Student: The target is a thiamine-binding protein domain-containing protein from saccharomyceta.

Target sequence: MEYSTLPTPPICVADFSLSPLATPTASISNEIAAVQQLMKASGLSYSMHSAGTTVEGPWESVTCLIGQAHTLLHRNGVMRIQTDVRIGTRTDKEEHFAGKVSKVESILARKEDTTRAEGDQRKKQAVDL

Starting minibinder: MSIKVYFEKVVKIKKDDNVKEDLIDVVYEIAKDNDLKILGDIYISQNPFNGFYTVSADLVDDDGDEYFLKGISDGNDKFYFVLIEF

Here is the predicted structure of the unmutated complex.
């Protein structure tokens, strides 16, 4: 087998937490906005949430996008960045976006009263991107 | 869109020698409250530069559908937990 011709997976899902470690200002609101714009422009399926960012797509597109987030923030004056990344792939199931039904939404609808009553302030305070 | 964030939850966890055990307990509690089982291990890491903890686990429902649970520290006593379906 020639390893140099081995293709990367055509689909993966990554969840990453990008931590700016040295910034020119104390606020990271500009950095959050910049990463949001990068993610939107990528055309990939993604979600920015309070624990980081989840993104789906071809392996090379996803890993490139994470690298681009680093470059973008470094160009904006962030001197050091640490990112934790988890990447998953699978070949044992076919993904059908059009036919998929959310099971968590069904569970949450049945438990709505208890979850809402426990509703500690779901915070928009993201410590990572 | 294939990615769904089902909830975001803030949990207070005391910063002491028991923080890792407390994080594990929160993962089990969230799994139980959502009728999910933990698939494999619970992973805890600490960012060596800022000291923030990250915890994660794969969860599965009775139908075999998989979910990702992630929690991150704000550097103090708060952890932000997110449950995600792929």

Tutor: All structures and outcomes here are computed, not measured.

Student: Suppose S2V+Y6Q+Y67Q enters the binder. What happens to binding?

Tutor: Little change is predicted, so the starting design remains the parent sequence. V2 loses serine's hydrogen bond to target E56, and Q6 gives up tyrosine's packing against target V104 and L108. The contacts don't explain why this costs so little.

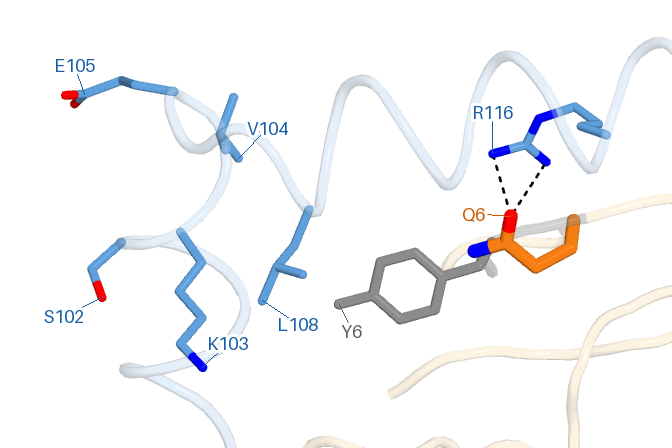
Y6Q near target V104 and L108, with the old side chain gray, the new orange and target residues blue. The close-ups each come from a single predicted structure, whose polar contacts are dashed; a bond that most other predictions lack is treated as absent in the text.

Student: After M1F+F49M+L83M, does the binder attach better?

Tutor: No, it is modelled to attach about as before, and the parent sequence stays. In its loop, M49 keeps phenylalanine's contacts with target L21 and R80, though not Q82, suggesting a flexible hydrophobic chain can serve here.

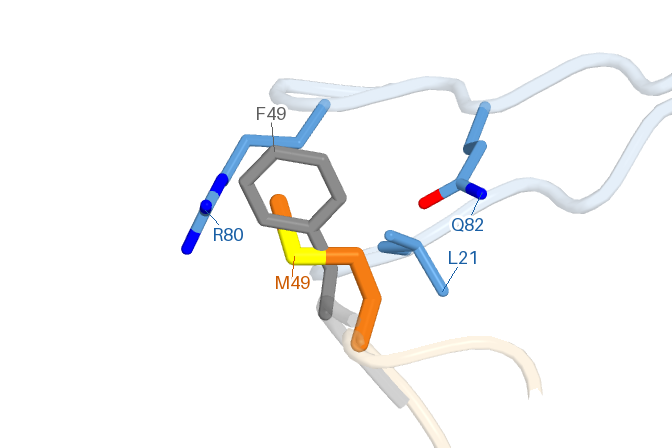
F49M beside target L21, R80 and Q82.

Student: Does M1S+I3P+D74R reduce affinity?

Tutor: No, it raises predicted affinity and is carried forward. R74 reaches from a loop to hydrogen-bond with the backbone of target S50, while P3 trades target Y46, T54 and V55 for S47. The binder also shifts, so credit is hard to assign.

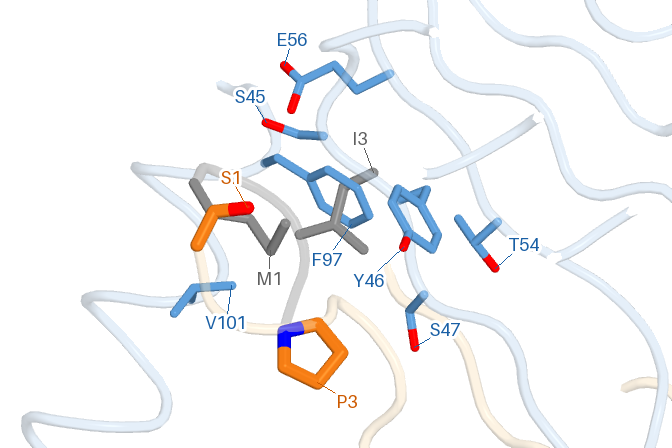
I3P and M1S near target S45, Y46 and S47.

Student: Does F49V+V82E+F86V bind less or more avidly than the parent sequence?

Tutor: Far less avidly, by prediction, with no reliable placement on the target. Shrinking two rings probably sacrifices packing against target L21, V13 and R86, while E82 puts a charge where valine meets target H49 and A51.

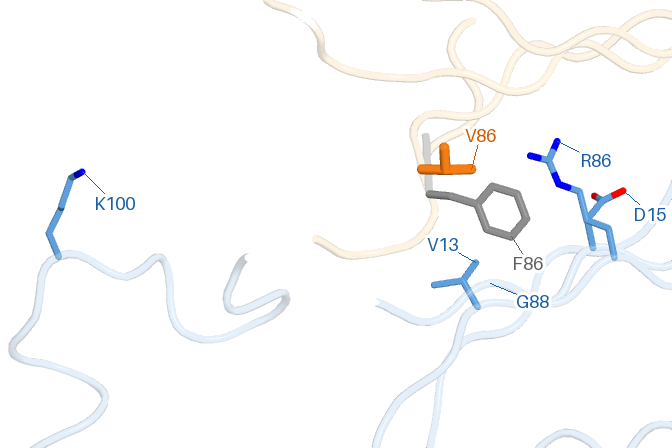
F86V with target V13, D15 and R86.

Student: Does S2G+N34F+S56T make this a weaker binder?

Tutor: No, a stronger one is predicted, and it becomes the parent sequence. Helix residue N34 has no lasting contact, whereas F34 lies against target V104, I107, L108 and K111. Covering this largely hydrophobic helix face plausibly drives the gain, since G2 and T56 hardly engage.

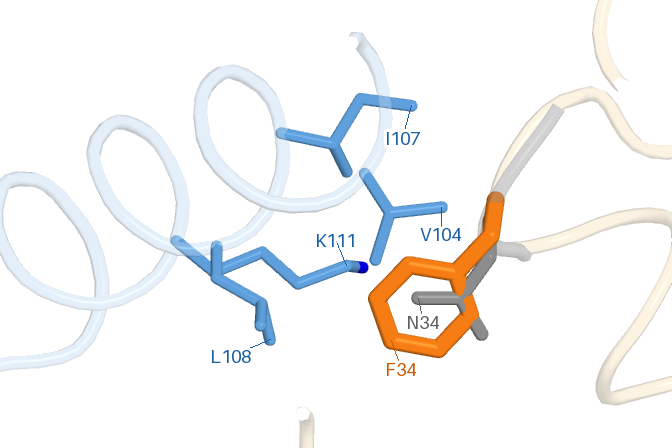
N34F near target V104, I107, L108 and K111, with the old binder laid onto the new pose.

Student: Is binding diminished in the Y6V+R74K+Y80E candidate?

Tutor: Yes, predicted binding is greatly diminished. V6 still meets target V104 and E105, K74 and E80 both hydrogen-bond with target S50, and K74 pairs with target D128. These contacts don't explain the drop, though losing two aromatic rings from the strands may matter.

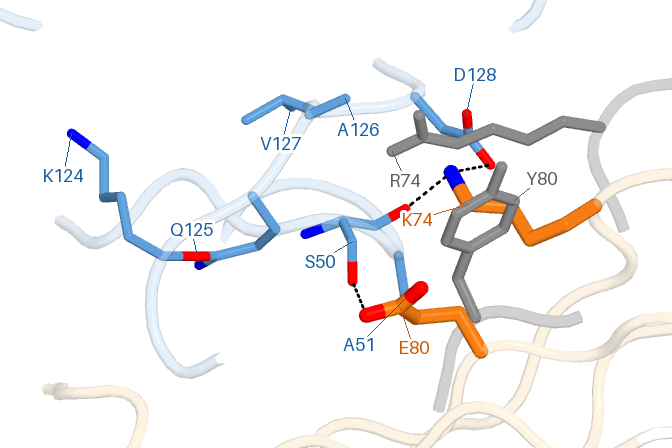
R74K and Y80E near target S50, V127 and D128.

Student: Suppose the binder takes Y6V+I24K+F68L. What happens?

Tutor: Binding is expected to weaken sharply. V6 keeps target V104 but loses E105, strand residue 68 moves from target R86 to D15, and K24 makes no lasting contact. The smaller strand side chains may fit the shifted interface poorly.

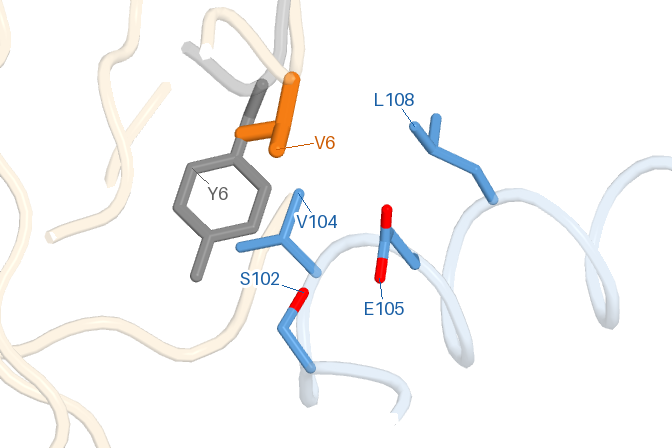
Y6V near target V104 and E105.

Student: After K4E+Y6V+Y80H, does the binder attach better?

Tutor: No, less well in the model. K4's salt bridge to target E105 gives way to two neighbouring negative charges, which probably repel. V6 also loses that glutamate, while H80 stays against target S50.

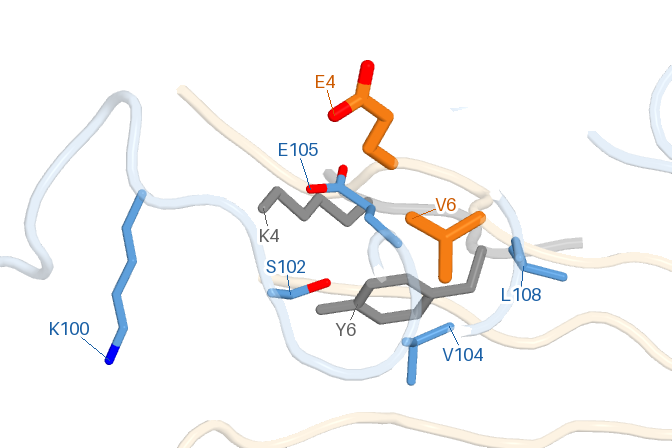
Y6V and K4E near target V104 and E105.

Student: Does F49Y+S73H+V82L reduce affinity?

Tutor: Yes, predicted affinity falls steeply. Yet Y49 retains target L21, R80 and Q82, L82 retains target H49 and A51, and H73 loses only a glancing touch. The added bulk may fit badly, but the contacts leave the cause unclear.

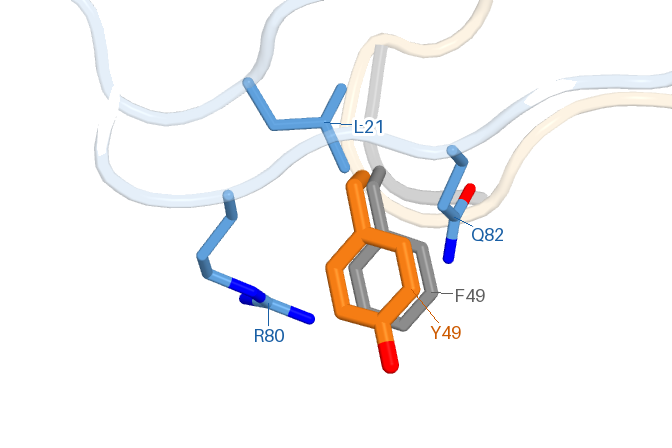
F49Y beside target L21, R80 and Q82.

Student: Does S45Y+T54I+Y80H bind less or more avidly?

Tutor: More avidly, by prediction, and all three replacements are kept. Strand residue I54 rests against target D84, which threonine only grazes, and Y45 now brushes it too. H80 preserves the contact with target S50. Fuller packing around that aspartate may be the benefit.

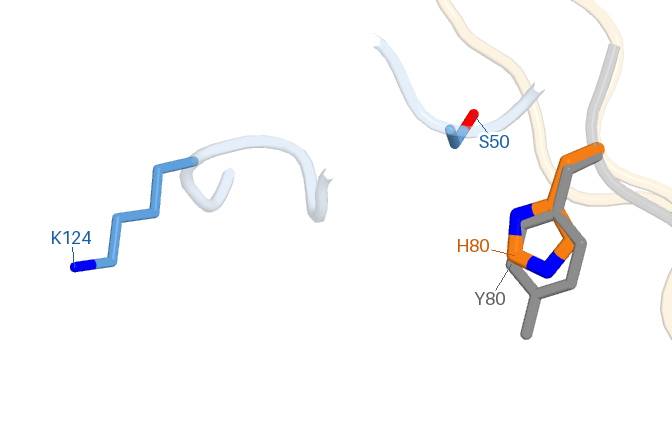
Y80H near target S50 and K124.

Student: Does N50T+D62E+E85L make this a weaker binder?

Tutor: Yes, weaker in the model. Despite keeping the charge, E62 loses its loop's salt bridge to target K103, suggesting length matters. T50 loosens from target L21, and L85's contacts with target F97, K100 and V101 apparently fail to compensate.

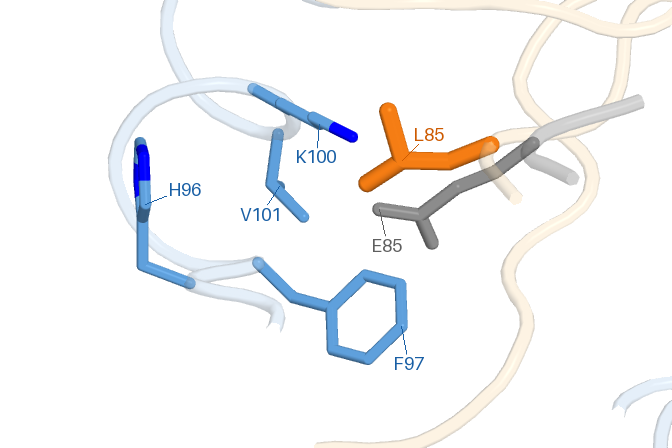
E85L near target H96, F97, K100 and V101.

Student: Is binding diminished with N50T+F68L+E85L?

Tutor: Yes, computed binding is diminished. L68 keeps target D15 and R86, but L85 loses glutamate's contacts with target H96 and F97, and T50 only skims target L21. Both candidates with N50T+E85L decline, which casts suspicion on that pair without separating them.

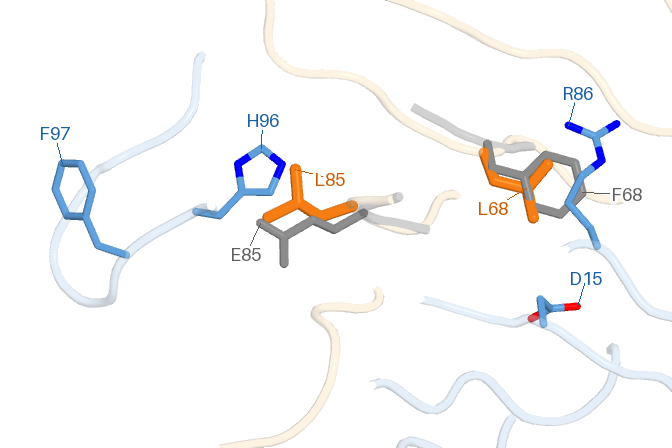
F68L and E85L near target D15, R86, H96 and F97.

Student: Suppose F34D+N47D+F86H is introduced. What follows?

Tutor: Much weaker binding is predicted. D34 abandons the target's hydrophobic helix face. D47 keeps the hydrogen bond to target Q82 but brings negative charge near target D84. H86 retains only target V13 from phenylalanine's broad patch. Each could contribute.

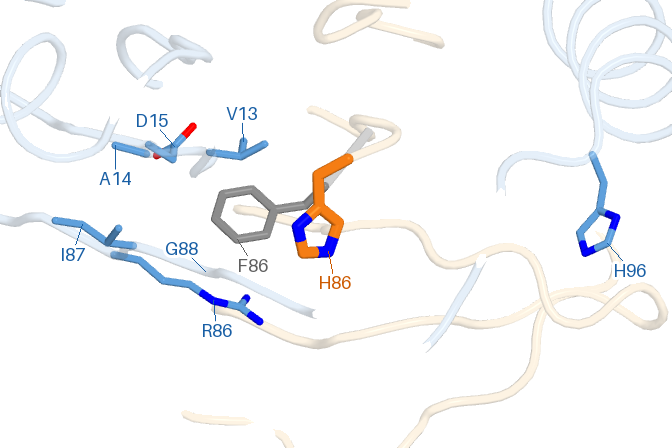
F86H near target V13, A14, D15, R86 and I87.

Student: After D58K+V82N+F86M, does the binder attach better?

Tutor: No, it is expected to attach less well. Reversing the charge at strand position 58 removes the salt bridge to target R86. N82 exchanges packing against target A51 for a hydrogen bond to target S50, and M86 covers less of the target's strands than phenylalanine.

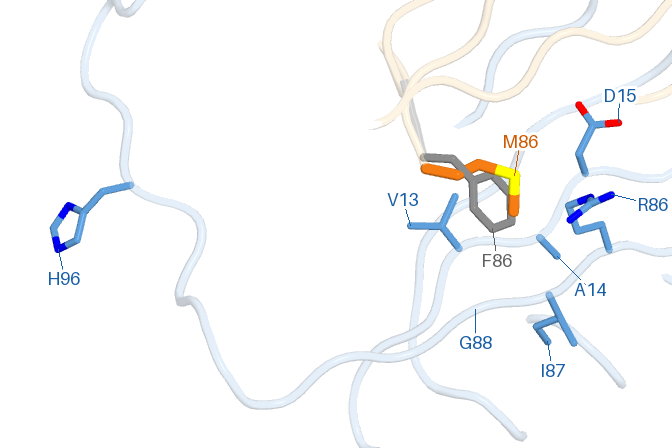
F86M near target V13, D15 and R86.

Student: Does F49W+Y67L+V82K reduce affinity?

Tutor: Yes, it reduces predicted affinity. K82 gains a salt bridge to target D15 and hydrogen bonds to target G52 and T54. However, the binder shifts, W49 loses target R80 and Q82, and L67 loses target F97. New polar contacts apparently need not repay lost packing.

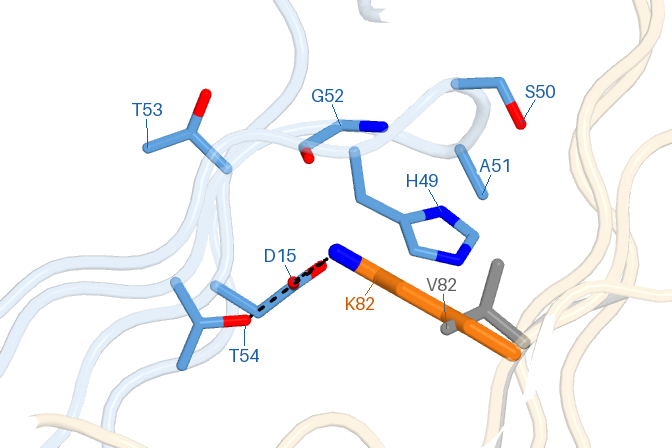
V82K near target D15, H49, G52 and T54.

Student: Is binding diminished with Y6K+R74N+E85Q?

Tutor: Yes, modelled binding is diminished. K6 forms a salt bridge to target E105, but binder K4 loses its own. N74 lacks arginine's reach and charge, releasing target S50 and D128, and positions 6 and 85 both let go of target F97.

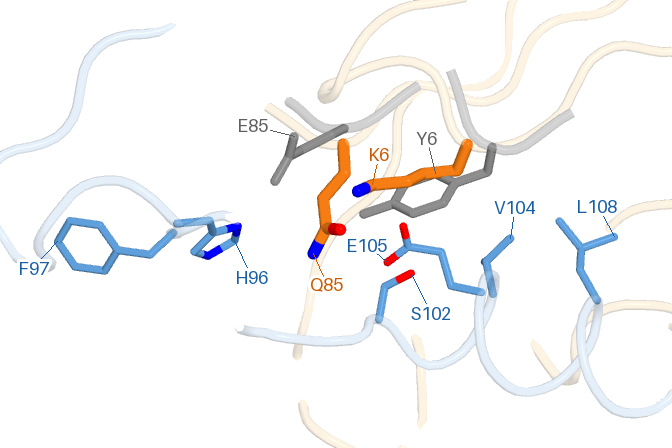
Y6K and E85Q near target H96, F97 and E105.

Student: Which design comes out best?

Tutor: The one combining M1S+I3P+D74R, S2G+N34F+S56T and S45Y+T54I+Y80H, predicted to bind far better than the start.

Final sequence: SGPKVYFEKVVKIKKDDNVKEDLIDVVYEIAKDFDLKILGDIYIYQNPFNGFYIVTADLVDDDGDEYFLKGISRGNDKFHFVLIEF

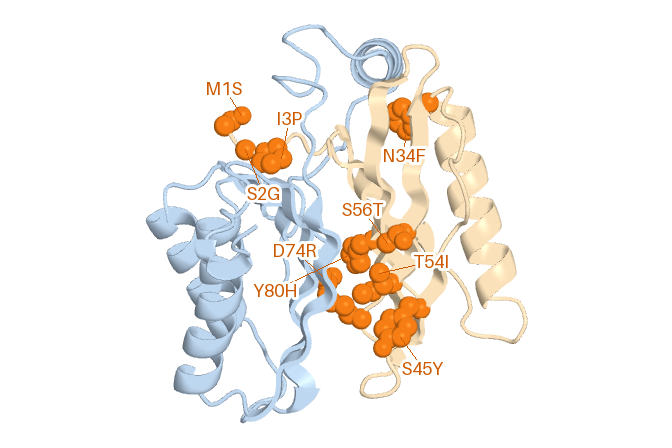
The final complex, with the target pale blue, the binder pale orange and side chains differing from the start as orange spheres.

Student: What does this target want from a binder?

Tutor: Replacements come in groups, so individual preferences are inferences. The predictions favor large hydrophobic side chains at three binder sites: F34 against the target helix around V104 and L108, F86 across the target strands at V13 and R86, and F49, or perhaps methionine, against target L21. They also favor compact V82 against target H49 and A51, and I54 against target D84.

Around that packing, they favor complementary charges: binder K4, K70 and R74 opposite target E105, D15 and D128, and binder D58 and D62 opposite target R86 and K103.

They disfavor acids near target E105 or D84, reversing the charge at binder position 58, and giving up phenylalanine at 34 or 86. Every candidate that replaces binder V82 or carries Y6V also fares worse, although one with Y6Q holds level, so that ring is not always essential.